# Fitting a nanobody to the helical face of an isomerase

A glutamine stands out on this helical face of 5-carboxymethyl-2-hydroxymuconate Delta-isomerase from Pseudomonadota. Its amide can both donate and accept hydrogen bonds, and the starting nanobody meets it with both framework and CDR3. All structures and outcomes here are computed predictions, untested in the lab.

Target sequence: MPHLTLEFSDNILEKENLSVLFQQCHELLAQTLPTQISGCKSRALEYKNFYIGDGGTMNAFVHADLKVLPGRPEDLLINAGENIMEILKSHFTESRSKLQLQITLEISALEKTYFKFAG

Starting nanobody: DVQLVESGGGLVQPGGSLRLSCAASGDISGFIVTGWYRQAPGKQRELVATINRKGITVYADSVKGRFTISRDNAKNTVYLQMNSLRPEDTAVYYCNAFNLYTPRYGSLYWGQGTLVTVSS

This is the structural model for those sequences.
């Protein structure tokens, strides 16, 4: 049951097609982890109030937080993370060229006490 | 047009070996991960192995130590060397590739599959 949260500073340029980014991430996760696309959920948070490093106006960030079911082998997680990073780098190409963009990704396990209802 | 063509399937005895090939053609510049999946009759398609642009590989637990995925970039071909084959490896084997540059209708391309039968 992957949960993907994308957070970014509002000076990021590629905001109109986030659904395309999330679709690619879900397809990649289903290819590289024991999961199905139907279990993947993604959302984005845009921050208008941010301060990055020395406060330079060209500074920008994109941070992805991916939570997956516990017990996934580390080499699967590393592979998934590297491939998600390629998707992020490709999606934010203009921001990478016009801003001082840092892209980061963290992968963690969902808690063992985890509840789901599908109705 | 992007095409993936598998070859190398066939009938083999338990303990035998086969080498599958997945040749890619067309605009492959956006491929970031290529892999092998298999589907036995009445079962869901499952991961066998993947390889990314950096050469990092991932294997299903059921094939670790027996199967090796590799890539020849000059030929745009990905291989699956299958050793110590078992009857439970019997399946149609599909290759796929994830392509960054075709986002609207999905980024995964699939081959048509090649049958591997492990039987005496």
């Amino acid at each position: 049951m992957p949960h993907l949260t994308l957070e970014f500073s509002d000076n990021i340029l590629e905001k109109e097609n986030l659904s395309v980014l999330f679709q690619q991430c879900h397809e990649l996760l289903a290819q590289t982890l024991p999961t199905q696309i139907s279990g993947c959920k993604s959302r984005a948070l845009e921050y208008k109030n941010f301060y990055i490093g020395d406060g330079g106006t060209m500074n920008a960030f994109v941070h992805a937080d991916l939570k997956v079911l516990p017990g996934r082998p580390e080499d699967l997680l590393i592979n998934a993370g590297e491939n998600i990073m390629e998707i992020l780098k490709s999606h934010f190409t203009e921001s990478r060229s016009k801003l001082q963009l840092q892209i980061t990704l963290e992968i963690s396990a969902l808690e063992k006490t985890y509840f789901k209802f599908a109705g | 047009d992007v095409q993936l063509v598998e070859s190398g399937g066939g009938l083999v005895q338990p303990g035998g070996s086969l080498r599958l090939s997945c040749a890619a053609s067309g605009d492959i510049s956006g491929f970031i991960v290529t892999g092998w999946y298999r589907q036995a009759p009445g079962k869901q398609r499952e991961l066998v192995a993947t390889i990314n642009r950096k050469g990092i590989t991932v294997y299903a637990d059921s094939v670790k130590g027996r199967f090796t995925i590799s890539r020849d970039n000059a030929k745009n071909t990905v291989y699956l060397q299958m050793n110590s084959l078992r009857p439970e490896d019997t399946a149609v084997y599909y290759c796929n590739a994830f392509n960054l540059y075709t986002p609207r209708y999905g980024s995964l391309y699939w081959g048509q599959g090649t049958l591997v039968t492990v039987s005496s």

Numbering runs sequentially along each chain, without an antibody scheme, making that glutamine target Q31.

## Variant 1: G106A and S107K

CDR3 takes G to A at position 106 and S to K at position 107. G106 grazes target E27, to which the S107 backbone hydrogen-bonds.

The result is a predicted loss, so the starting design remains the current lead. No reliable pose emerges to explain why.

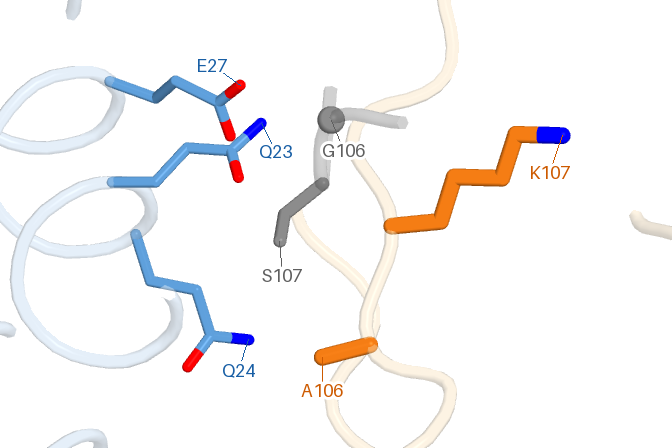
G106A and S107K overlaid on the earlier pose, with old side chains gray, new ones orange and target Q23, Q24 and E27 blue. Here and below, any dashes link polar atoms that lie close in one sampled model; the discussion ignores those that don't recur across predictions.

## Variant 2: V33I and L108N

The substitutions are V to I at position 33 in CDR1 and L to N at position 108 in CDR3. V33 rests against target N83, and L108 against target Q31.

A predicted gain makes this the current lead. I33 still meets N83, while N108 hydrogen-bonds to Q31. Pairing two amides plausibly helps, even though binder Y37 loses its bond to the Q31 backbone.

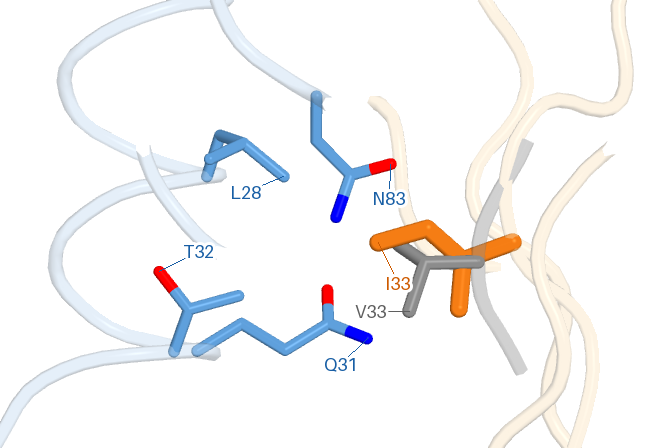
V33I beside target L28, Q31, T32 and N83.

## Variant 3: N96T and L100R

In CDR3, N to T at position 96 accompanies L to R at position 100. N96 hydrogen-bonds to target Q31, while L100 touches target I87 and bonds through its backbone to target Q24.

The predicted loss is large, with no dependable pose. Threonine may fall short of Q31, and arginine may suit the nonpolar I87 poorly.

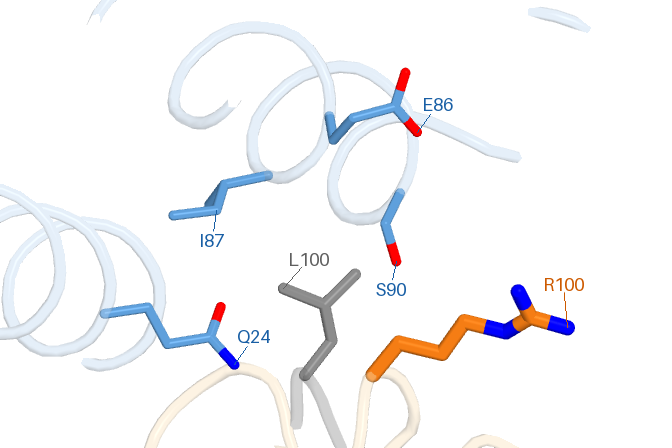
L100R overlaid on the earlier pose near target Q24 and I87.

## Variant 4: I33V and Y101P

Here I to V at position 33 joins Y to P at position 101 in CDR3. I33 contacts target N83, and Y101 only brushes target S90.

The pair brings a large predicted loss and cannot be placed confidently. Valine was compatible with the starting interface, so I suspect proline, which restricts the loop's backbone.

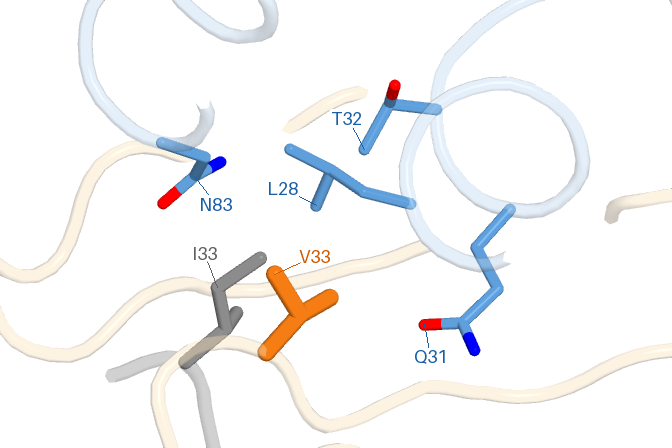
I33V near target L28 and N83.

## Variant 5: I32T and Y101T

This variant combines I to T at position 32 in CDR1 with Y to T at position 101. I32 lies against target E86, and Y101 skims target S90.

A large predicted loss follows, and the pose is uncertain. Small polar threonines might weaken packing at the interface or within the loops.

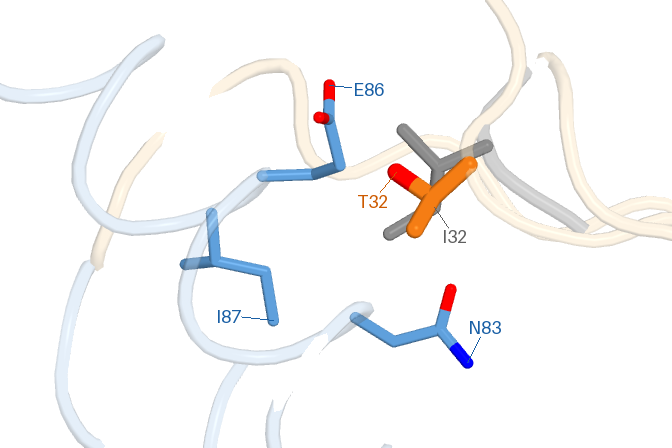
I32T overlaid on the earlier pose near target N83, E86 and I87.

## Variant 6: N52R and G106Y

N to R at position 52 in CDR2 comes with G to Y at position 106. N52 lightly touches target E82 and N83, as G106 does target E27.

This is a large predicted loss, without a trustworthy pose. Both replacements are much bulkier, so crowding is one possible cause.

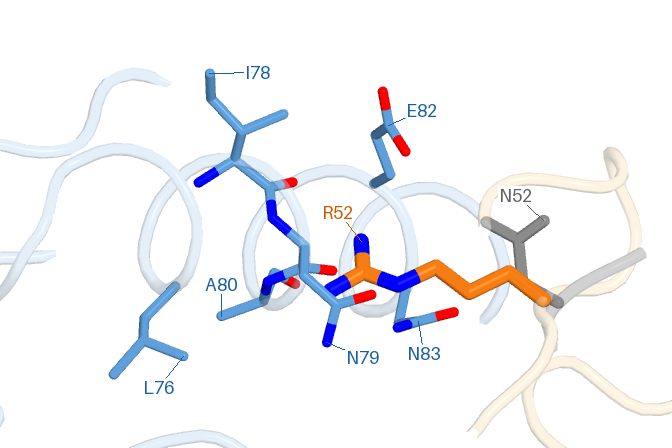
N52R overlaid on the earlier pose near target N79, E82 and N83.

## Variant 7: I56T and T102R

CDR2 takes I to T at position 56, and CDR3 takes T to R at position 102. I56 scarcely reaches target E82, and T102 has no steady partner.

The predicted gain is large, and both substitutions enter the current lead. T56 packs against target N79 and hydrogen-bonds to E82, while binder N52 gains a bond to N79. Binder R53 and K54 add packing against target E86 and E82, respectively. A small hydroxyl-bearing side chain seems to suit this polar patch. R102 makes no stable contact, leaving its contribution unclear.

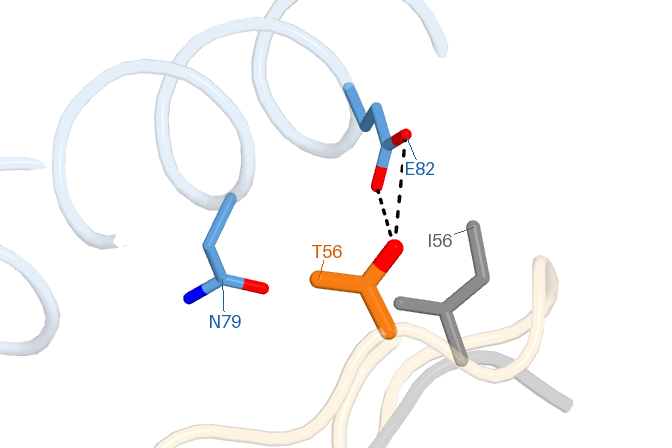
I56T beside target N79 and E82.

## Variant 8: F98M and L100I

Next come F to M at position 98 and L to I at position 100, both in CDR3. F98 covers target E27, L28 and I87, and L100 meets target I87 and Q24.

The outcome is a large predicted loss. M98 retains E27 and L28, and I100 keeps the backbone bond to Q24, but neither reaches I87. Uncovering that hydrophobic residue is a likely cost.

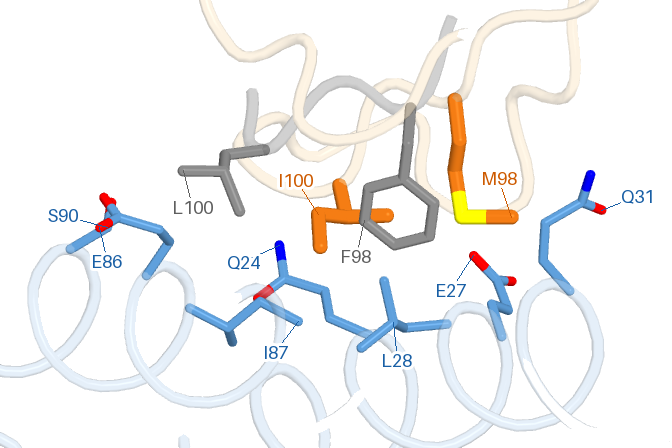
F98M and L100I near target Q24, E27, L28 and I87.

## Variant 9: F98L and S107I

F to L at position 98 is paired with S to I at position 107. F98 spans target E27, L28 and I87, while S107 bonds to E27 through both backbone and side chain.

Together they give a predicted loss. L98 contacts target L28 and Q31, and I107 merely leans on E27. Binder L100 also loses its bond to target Q24. New packing elsewhere apparently cannot replace the ring and these hydrogen bonds.

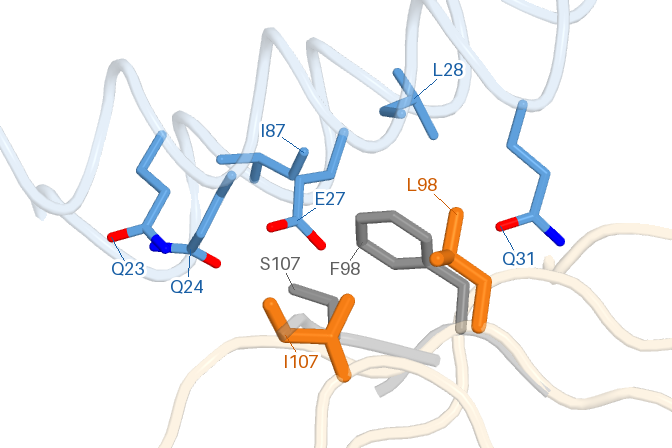
F98L and S107I near target E27, L28, Q31 and I87.

## Variant 10: I32Y and S107K

The changes are I to Y at position 32 and S to K at position 107. I32 sits against target N83 and E86, and S107 bonds to target E27.

A large predicted loss results. The pose shifts, with Y32 meeting target N83 and I87, K107 lacking a steady partner, and binder R53 losing its salt bridge to E86. Tyrosine's bulk may displace the loops, and lysine's charge does not appear to replace serine's hydrogen bonds.

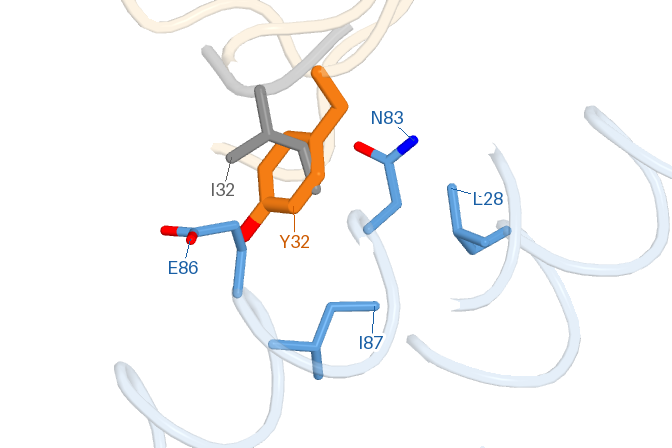
I32Y near target N83, E86 and I87.

## Variant 11: N52H and N96S

Two amides are replaced: N to H at position 52 and N to S at position 96. N52 hydrogen-bonds to target N79 and E82, and N96 to target Q31.

The variant shows a large predicted loss and no reliable placement. Those bonds may depend on asparagine's particular reach and shape.

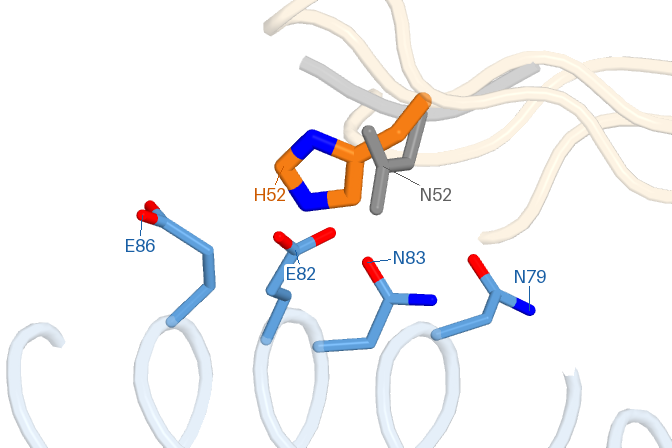
N52H overlaid on the earlier pose near target N79, E82 and N83.

## Variant 12: I33V and V58L

I to V at position 33 now accompanies V to L at position 58 in CDR2. I33 touches target L28 and N83, and V58 touches target L76 and N79.

This yields a predicted gain and becomes the current lead. V33 only grazes its neighbors, but L58 keeps both contacts and adds target D75, which also forms a salt bridge with framework K64. Binder I32 picks up target I87. Leucine's longer reach plausibly outweighs the reduced packing at position 33.

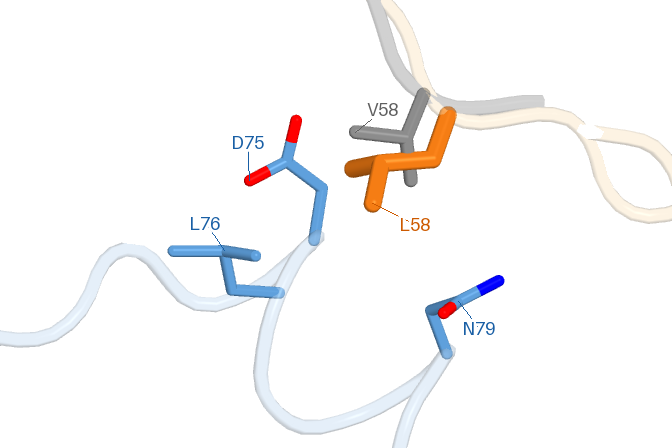
V58L beside target D75, L76 and N79.

## Variant 13: F98L and R104K

CDR3 receives F to L at position 98 and R to K at position 104. F98 contacts target Q24, E27, L28 and I87, whereas R104 has no consistent target contact.

The predicted loss is large. L98 holds only E27 and L28, and binder S107 loses its backbone bond to E27. Since K104 also stays unengaged, the missing ring is the likelier cause.

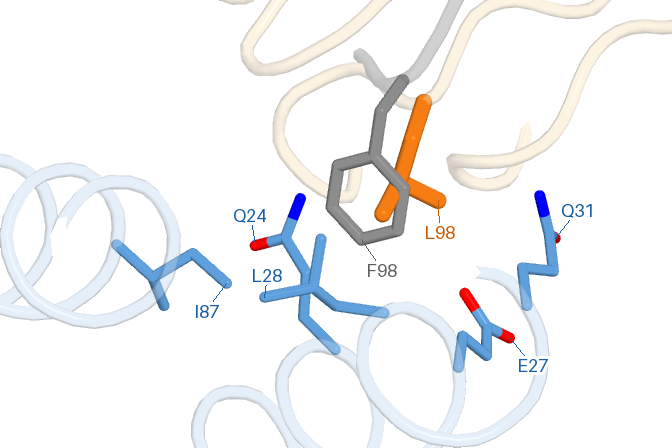
F98L near target Q24, E27, L28 and I87.

## Variant 14: P103L and G106A

Also in CDR3, P to L at position 103 joins G to A at position 106. The P103 backbone bonds to target Q23, and G106 brushes target Q23 and E27.

This pair produces a predicted loss. Neither new residue holds a contact, binder F98 leaves target I87, and binder S107 loses its backbone bond to E27. Proline and glycine may set the loop shape that positions those residues.

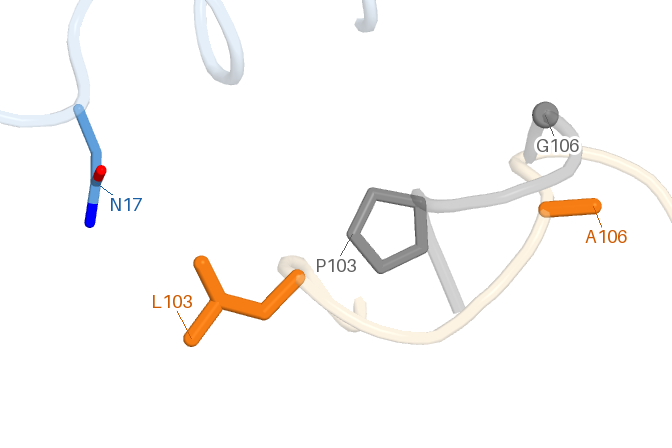
P103L and G106A near target N17, with the old binder overlaid on the new pose.

## Variant 15: L58I and F98R

Here L to I at position 58 comes with F to R at position 98. L58 lies along target D75, L76 and N79, and F98 across target Q24, E27, L28 and I87.

There is a large predicted loss, with the pose unresolved. Putting a charge against hydrophobic L28 and I87 is probably costly.

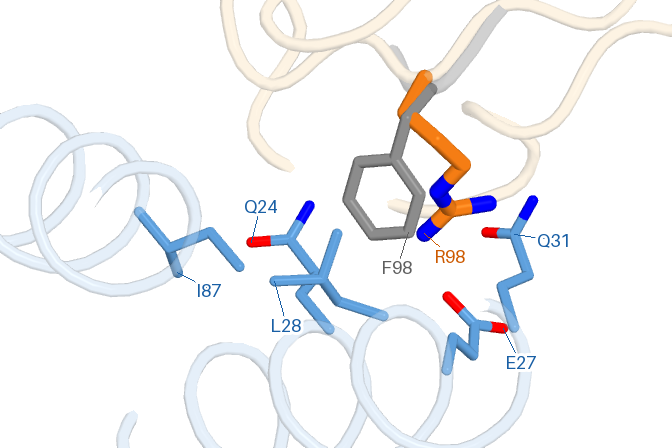
F98R overlaid on the earlier pose near target E27, L28 and I87.

## Variant 16: N52H and S107F

This variant carries N to H at position 52 and S to F at position 107. N52 now bonds to target E82 and N83, and S107 to target E27.

It registers a large predicted loss. In a shifted pose, H52 bonds to N83 but not E82, and F107 rests on target Q24. The rings seem poor replacements for small groups that bond to the glutamates.

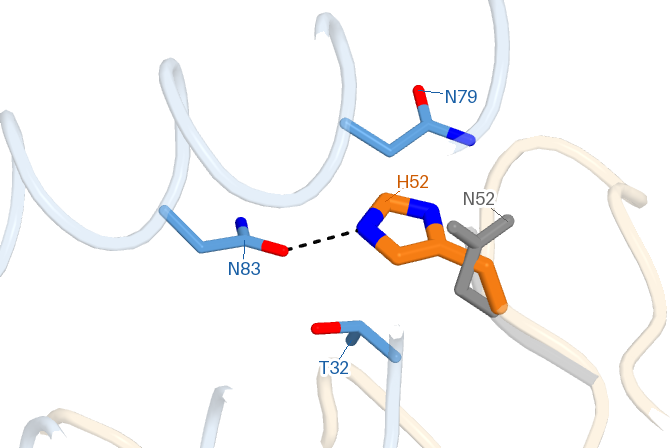
N52H near target T32, N79 and N83, with the old binder overlaid on the new pose.

## Variant 17: R53K and L58A

CDR2 takes R to K at position 53 and L to A at position 58. R53 forms a salt bridge with target E86, and L58 contacts target D75, L76 and N79.

The result is a large predicted loss. K53 preserves the bridge, but A58 reaches only N79, and binder N96 and N108 lose their bonds to target Q31. Reduced packing at position 58 may unsettle the wider interface.

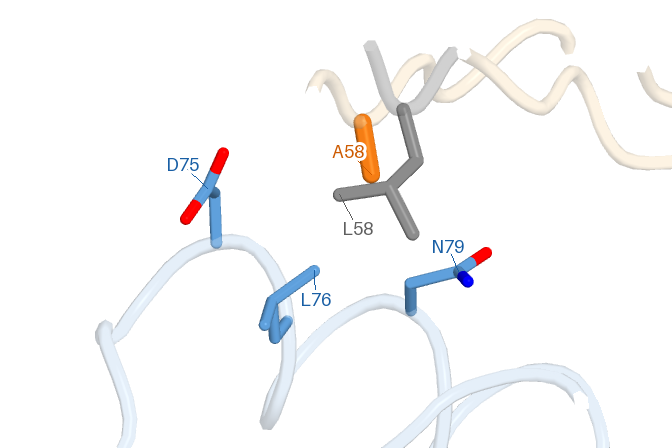
L58A near target D75, L76 and N79.

## What the predictions favor

The best design is variant 12, a large predicted gain over the start, with a confidently modelled interface. It carries T56, L58, R102 and N108, with position 33 back to valine.

Final nanobody: DVQLVESGGGLVQPGGSLRLSCAASGDISGFIVTGWYRQAPGKQRELVATINRKGTTLYADSVKGRFTISRDNAKNTVYLQMNSLRPEDTAVYYCNAFNLYRPRYGSNYWGQGTLVTVSS

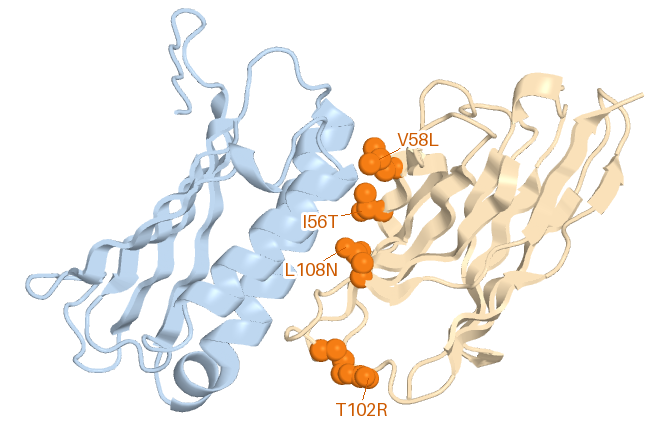
The final complex, with the target pale blue, the binder pale orange and side chains that differ from the start as orange spheres.

Because substitutions come in pairs, preferences at single positions are inferences. For packing, the predictions favor aromatic F98 over target L28 and I87, aliphatic I32 and L100 also against I87, and L58 reaching target D75, L76 and N79.

Around these, they favor compact hydrogen-bonding side chains: N96 and N108 for target Q31, S107 for target E27, and N52 and T56 for target E82. Positively charged R53, K54 and K64 pair with target E86, E82 and D75, respectively.

The predictions argue against replacing the binder's F98 ring, shrinking position 58 to alanine, putting bulky residues at 52 or 107, or disturbing Y101, P103 and G106, which may shape CDR3.